User: The target is a GFA family protein from Nocardia sp. NBC_01388: MDGKFLSSVLGAQQLRSQVDGGCLCGNIRFSATGAPDFPHLCSCEHCQRLSGAPVMSWVSFPSEGFEWTGPGGEPTWFETFPQICRGFCPSCGSTMASKGDEEGLVGVTMMSLDDHTSLVPERQSFRPNAVPWLPIVGAQD

The starting binder is a nanobody: QVQLVESGGGLVQAGGSLRLSCAASGSLFEIAERGWYRQAPGKQRELVAAITYGDKTNYADSVKGRFTLSRDNAKNTVYLQMNSLKPEDTAVYYCNVEFLRSYWGQGTQVTVSS

Co-folded model of the target and the binder:
Amino acid sequence: MDGKFLSSVLGAQQLRSQVDGGCLCGNIRFSATGAPDFPHLCSCEHCQRLSGAPVMSWVSFPSEGFEWTGPGGEPTWFETFPQICRGFCPSCGSTMASKGDEEGLVGVTMMSLDDHTSLVPERQSFRPNAVPWLPIVGAQD
Amino acid sequence: QVQLVESGGGLVQAGGSLRLSCAASGSLFEIAERGWYRQAPGKQRELVAAITYGDKTNYADSVKGRFTLSRDNAKNTVYLQMNSLKPEDTAVYYCNVEFLRSYWGQGTQVTVSS
Repeated sequence: MDGKFLSSVLGAQQLRSQVDGGCLCGNIRFSATGAPDFPHLCSCEHCQRLSGAPVMSWVSFPSEGFEWTGPGGEPTWFETFPQICRGFCPSCGSTMASKGDEEGLVGVTMMSLDDHTSLVPERQSFRPNAVPWLPIVGAQD
Repeated sequence: QVQLVESGGGLVQAGGSLRLSCAASGSLFEIAERGWYRQAPGKQRELVAAITYGDKTNYADSVKGRFTLSRDNAKNTVYLQMNSLKPEDTAVYYCNVEFLRSYWGQGTQVTVSS
């Protein structure tokens, strides 16, 4: 069945929105059929400490249509703040996800996506924690 | 869902002061960043001030020393005290809350006449 035909007849938005991603080792993988929301950089202290980098990159997907598809099932979740968890692969250490209990969203690290080339961070959150030696993304003209 | 209600905008003479308020309702993550952006006609929206969990703040260079961002956690409200206003501060001011998603208020007009 031609996917183009199915998109026009059965629900084009879900078919056109599917993305896949995973950790370094392939143990934890995911697919998402919803639209990506809020691609951004984050310089909060948690992101800095968990990654060892001055910023992390994120994008959110609706929980509906989001599935963990790899042989390892879901990532291991660590509560970093009340009701907020970070997900990582226990085999290779990749930080992959963030979720809050009530948003109906799953955040994934943008570099976990198999194809991240069409997503451009809108801005950098938590600028007060930014290091002065790395330019801030999202400074508007 | 989070809803943001701005108030305190208006018309003021240059050199005057205004205080903007942004009350949030609904479920709000405690760690979320809160702040104010502004957009003048024909310009892109720009950050004015932001405050994070732990009360760290960031200000645009053009407002440092004149604007002060604060919050009242009991009222779930952030405030922008704007002193020594200039005609260049004329814009629609939007409050913002973000963590996994970005939420915006409807905007409040600030007009500074010379």

How does it sit on the target?

Advisor: Every structure and outcome here is computed by a predictive model, and none is a binding measurement. Numbering is sequential along each chain, with no antibody scheme.

In the binder's CDR3, Glu98 and Arg101 form salt bridges with target Arg123 and Asp37, Phe99 rests on target Ile84, and Leu100 lies against target Ser98 and Leu105. In CDR1, Ile31 meets target Phe81, and Glu33 hydrogen-bonds to the backbone of target Phe126. CDR2 covers target Phe81, Phe126 and Pro128, while framework Leu47 and Trp104 touch target Arg127 and Arg123.

User: What does F29P/G54D do?

Advisor: Neither Phe29 in CDR1 nor Gly54 in CDR2 has a lasting target contact. The pair scores above the start and becomes the parent, the design on which further substitutions are made. Pro29 lies against target Glu102, which trades its hydrogen bond with binder Ser27 for bonds to the CDR3 backbone. Asp54 finds no steady partner. Proline may help by restricting the loop, but the two effects are not separated.

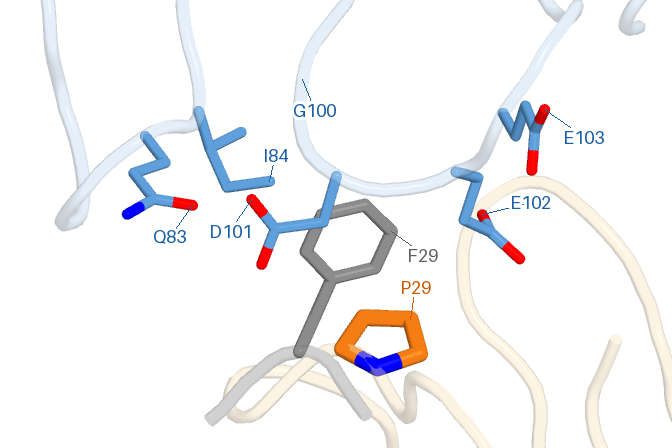
F29P near target Asp101, Glu102 and Glu103, with the old side chain gray, the new one orange and target residues blue. Dashes in these pictures mark polar contacts in a single prediction; the discussion ignores those that don't recur across predictions.

User: What about N58Y?

Advisor: Asn58 in CDR2 sits against target Arg127 and Pro128. Tyrosine is predicted to be advantageous and is carried forward. It keeps both partners, and its ring probably offers them a broader surface. Binder Glu33 gains a bond to the backbone of target Arg127, and binder Ala50 replaces Lys56 against target Pro128.

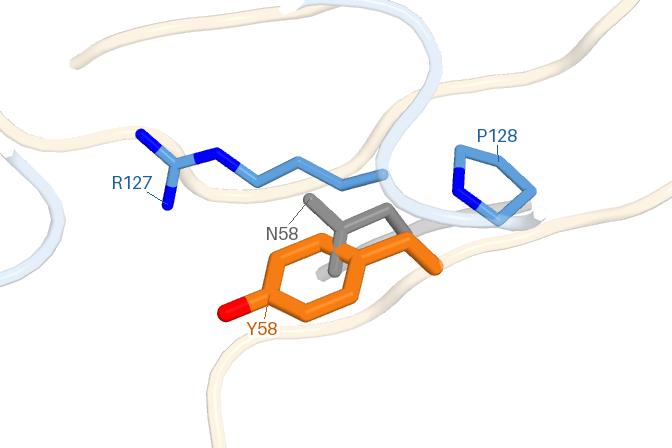
N58Y beside target Arg127 and Pro128.

User: And L28I/A32S?

Advisor: In CDR1, Leu28 has no steady partner and Ala32 only grazes target Phe126. The pair is tolerated, with no gain, so the parent stays. Ile28 remains off the interface and Ser32 grazes the same ring, which fits such conservative changes.

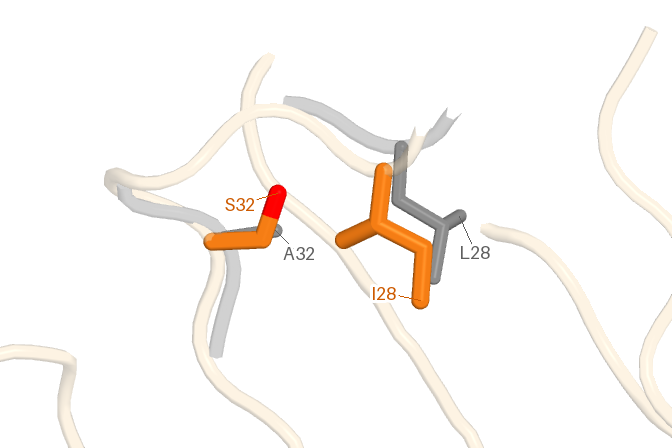
L28I and A32S, with no target residue near enough to draw.

User: How does I31T/E33R fare?

Advisor: Ile31 touches target Phe81, while Glu33 lies against target Phe126 and bonds to the backbone there and at Arg127. This CDR1 variant scores far below the parent and is dropped. It has no reliable predicted pose, so its contacts cannot be read. Arginine cannot accept hydrogen bonds as a carboxylate does and would bring positive charge near target Arg127, while threonine offers less nonpolar surface. Either could contribute.

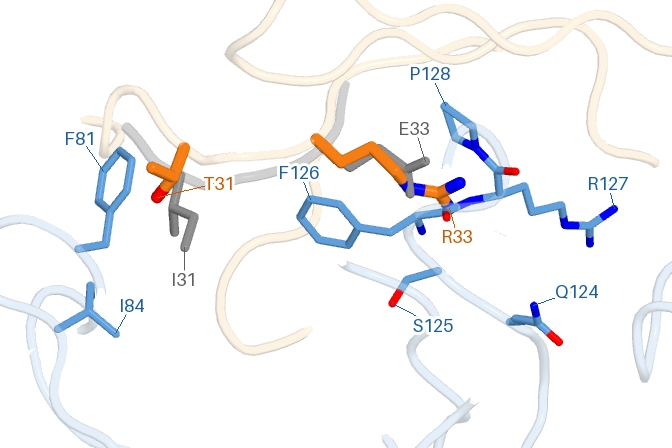
I31T/E33R laid onto the parent's pose, near target Phe81, Phe126 and Arg127.

User: What does L28I do alone?

Advisor: Leu28 has no regular contact with the target, and the variant scores level with the parent, which is retained. Ile28 finds no partner either, so the branching of this side chain seems to matter little.

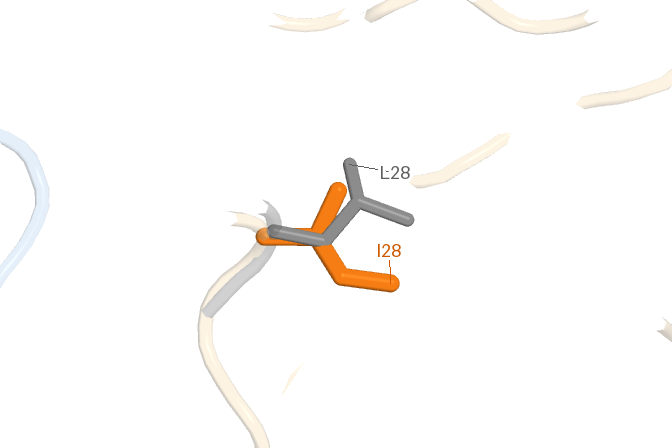
L28I, with no target residue within drawing distance.

User: What happens with P29Y/F99L?

Advisor: Pro29 rests on target Glu102, and Phe99 on target Ile84. The pair underperforms in silico and is discarded. Tyr29 holds no contact, Leu99 only brushes target Phe38, His40 and Ile84, and binder Glu30 leaves target Phe81. Looser packing in either loop could explain the drop.

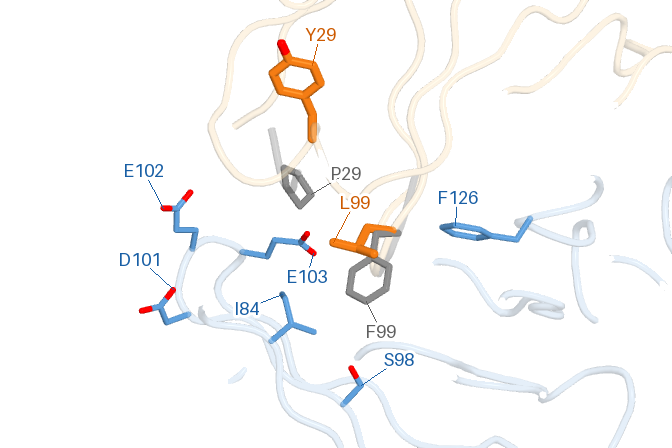
P29Y and F99L near target Ile84, Glu102 and Phe126.

User: And F99N?

Advisor: This removes the CDR3 ring that meets target Ile84. It is tolerated but not adopted. Asn99 hydrogen-bonds to target Asp101 and, through its backbone, to target His40, while binder Ile31 takes up contact with target Ile84. These gains plausibly offset the lost ring.

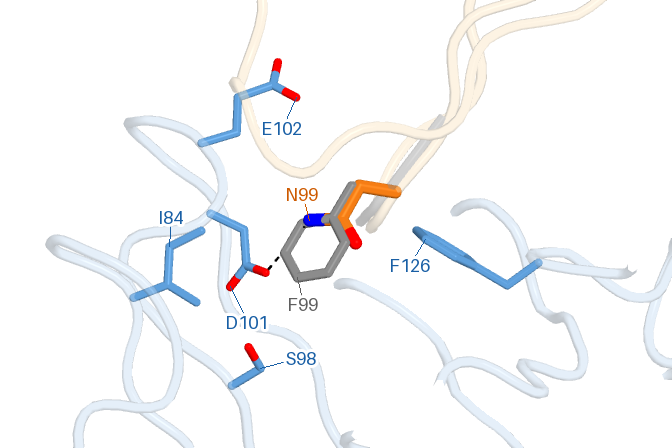
F99N near target Ile84, Asp101 and Phe126.

User: What comes of Y53H/Y103K?

Advisor: Tyr53 in CDR2 leans on target Phe81, and Tyr103 in CDR3 scarcely reaches target Glu102. The result is about equal by the score, leaving the parent unchanged. His53 still meets target Phe81, suggesting that a smaller ring suffices. Lys103 forms no lasting contact despite the nearby acid.

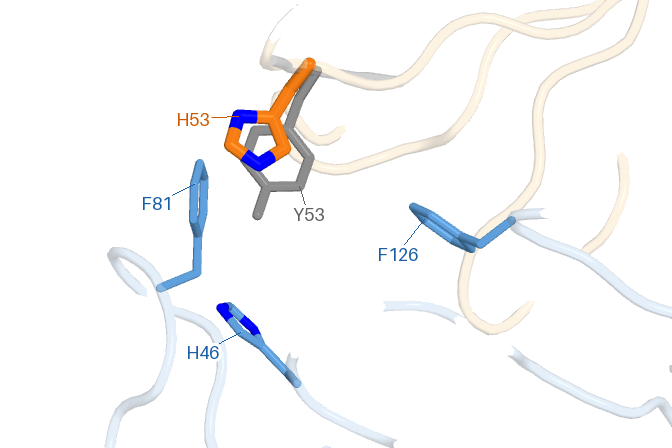
Y53H near target His46, Phe81 and Phe126.

User: How about P29F/R101G?

Advisor: Pro29 touches target Glu102, while Arg101 pairs with target Asp37 and lies along target Leu105. The combination is predicted to be damaging and is not kept. Phe29 has no steady partner, and Gly101 makes only a backbone bond to target Glu103. New backbone bonds from binder Ser27 and Leu28 to target Glu102 apparently do not compensate. The cost could come from losing the salt bridge, the proline or both.

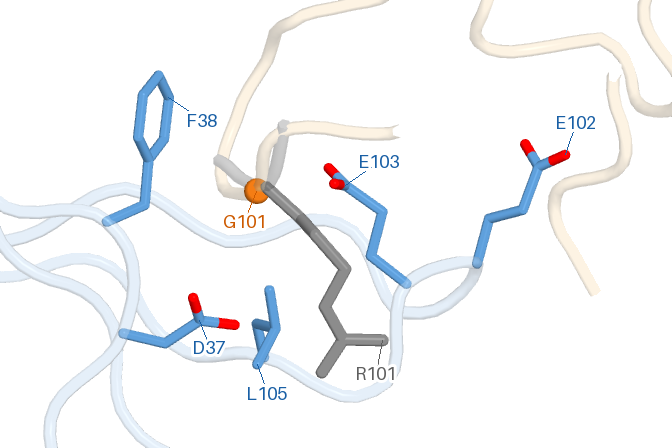
R101G near target Asp37, Glu103 and Leu105.

User: What does P29Y/Y58D do?

Advisor: Pro29 contacts target Glu102, and Tyr58 covers target Arg127 and Pro128. The variant is inferior by the score, so both stay. Asp58 keeps those partners and adds a salt bridge to target Arg127, but Tyr29 is disengaged and binder Ala50 loses target Pro128. Each round that removes Pro29 has fared worse, which suggests that proline helps, although a second substitution always clouds the comparison.

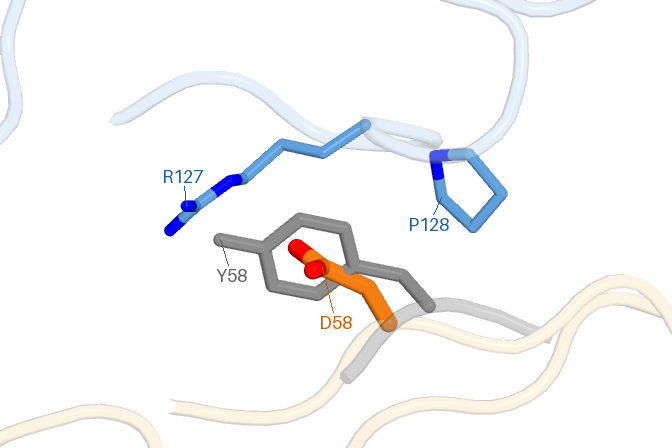
Y58D beside target Arg127 and Pro128.

User: And Y103H?

Advisor: Tyr103 makes only glancing contact with target Glu102. Histidine is predicted to be neutral and is not taken up. It hydrogen-bonds to that glutamate, and binder Pro29 and Phe99 reach target Asp101. The contacts do not explain why no gain follows.

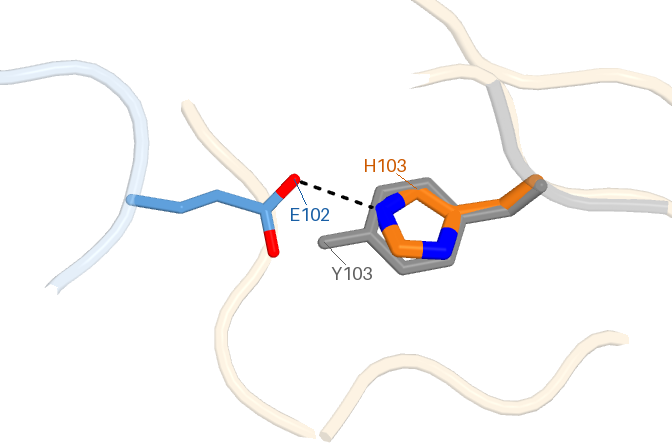
Y103H beside target Glu102.

User: What about L100K?

Advisor: Leu100 in CDR3 nestles against target Leu105, with its backbone bonded to target Ser60 and Glu102. Lysine scores below the parent and is set aside. It gives up those contacts, instead touching target Ser98 and bonding to its backbone. A charged tip probably suits this partly nonpolar site poorly and may shift the loop.

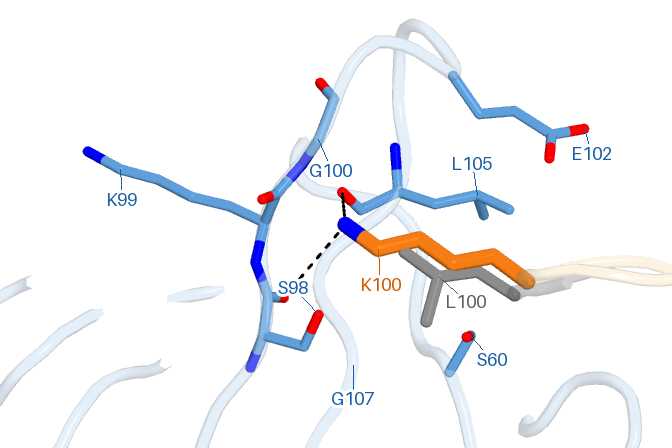
L100K near target Ser60, Ser98 and Leu105.

User: How does A32W/T52L fare?

Advisor: Ala32 in CDR1 just skims target Phe126, and Thr52 in CDR2 sits on target Phe126 and Pro128. The pair outperforms the parent in silico and replaces it. Trp32 reaches target Glu102, while Leu52 keeps threonine's partners. Binder Arg101 gains a salt bridge to target Glu102, and binder Phe99 meets target Phe126. The indole may fill a gap and leucine may better match two nonpolar rings, but this round cannot divide the credit.

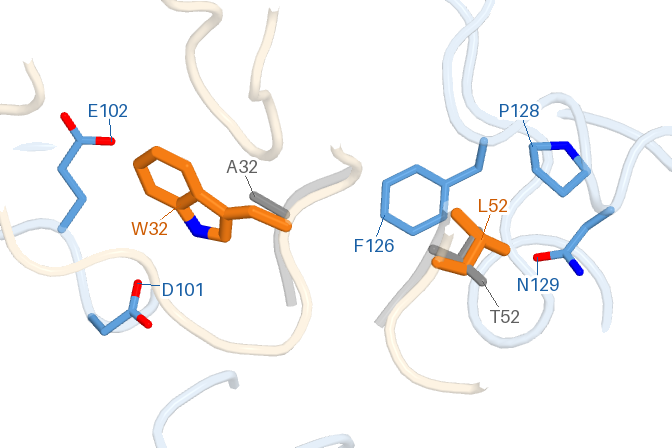
A32W and T52L near target Glu102, Phe126 and Pro128.

User: What happens with F99N/L100Y?

Advisor: Phe99 now touches target Ile84 and Phe126. Leu100 fits against target Ser98 and Gly107, with a backbone bond to target Ser60. The pair is predicted to be damaging, and the parent stands. Asn99 bonds to target His40 and Asp101. Tyr100 keeps target Ser60 and Ser98 and adds Asp101 but loses Gly107, while binder Trp32 leaves target Glu102. Tyrosine's bulk is the likelier cause, since F99N was tolerated alone, though on an earlier parent.

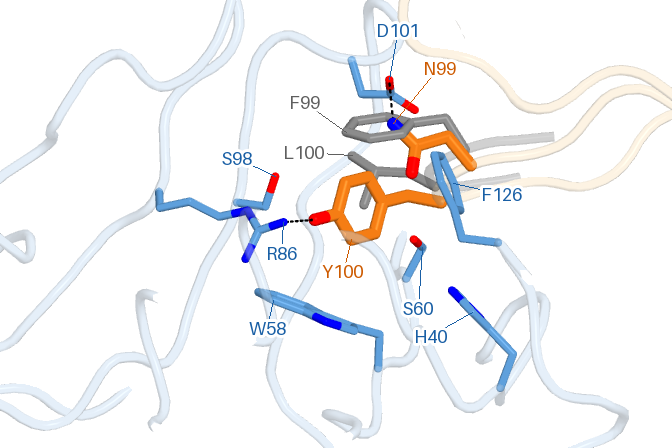
F99N and L100Y near target His40, Ser60, Ser98 and Asp101.

User: And W32T?

Advisor: Trp32 lies against target Glu102. Threonine scores far below the parent and is rejected. It merely brushes target Phe126, and target Glu102 also loses its salt bridge with binder Arg101 and its hydrogen bond with binder Tyr103. The large ring therefore seems to support CDR3 contacts as well as its own. Alanine and serine served about equally alongside Thr52, so the size of this loss may depend on Leu52 or on threonine's branched shape.

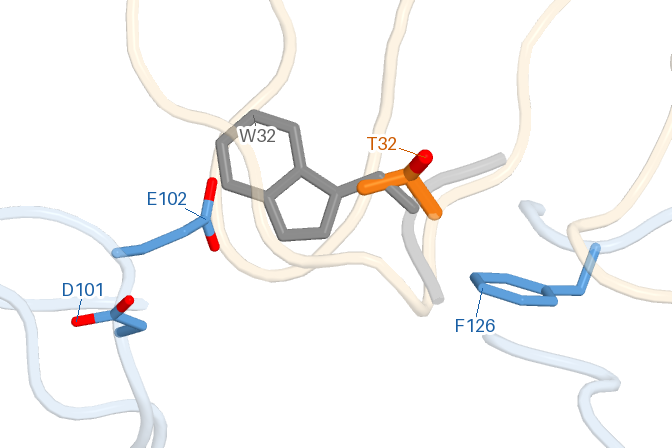
W32T near target Asp101, Glu102 and Phe126.

User: Which design comes out best, and what does this target want from a binder?

Advisor: The best carries F29P/A32W/T52L/G54D/N58Y and is far superior to the start by the score, with a confidently predicted interface: QVQLVESGGGLVQAGGSLRLSCAASGSLPEIWERGWYRQAPGKQRELVAAILYDDKTYYADSVKGRFTLSRDNAKNTVYLQMNSLKPEDTAVYYCNVEFLRSYWGQGTQVTVSS

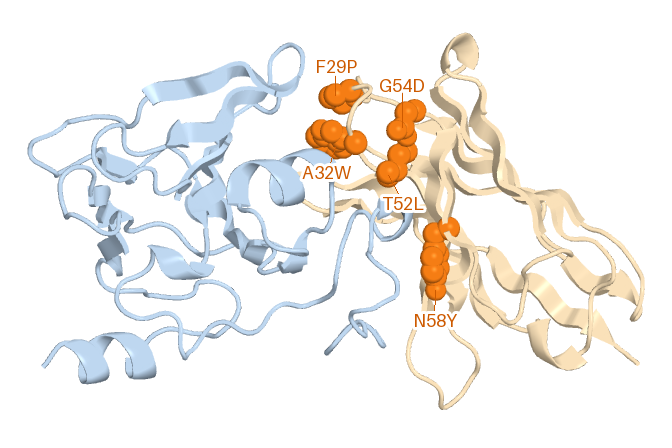
The final complex, with the target pale blue, the binder pale orange and side chains that differ from the start as orange spheres.

The predictions favor broad nonpolar or aromatic cover over target Phe126, Arg127 and Pro128, supplied by binder Tyr58 and Leu52, with Glu33 bonding to the target backbone. Of these, only Tyr58 shows its benefit alone. Beside target Glu102, they favor a large ring at binder position 32 and probably proline at 29. In CDR3, they favor leucine at 100, and the best design retains Glu98 and Arg101 opposite the complementary charges of target Arg123, Asp37 and Glu102. Binder Ile31 and Tyr53 cover target Phe81.

The binder has some latitude at positions 28, 53 and 103, and asparagine can replace Phe99 in at least one setting. The predictions argue against threonine at 32 and lysine at 100. Less certainly, because the evidence comes from paired substitutions, they also disfavor tyrosine at 100, removing Pro29 or Arg101, and I31T/E33R. An added hydrogen bond or salt bridge does not guarantee a better prediction, so each should be weighed against the packing lost around it.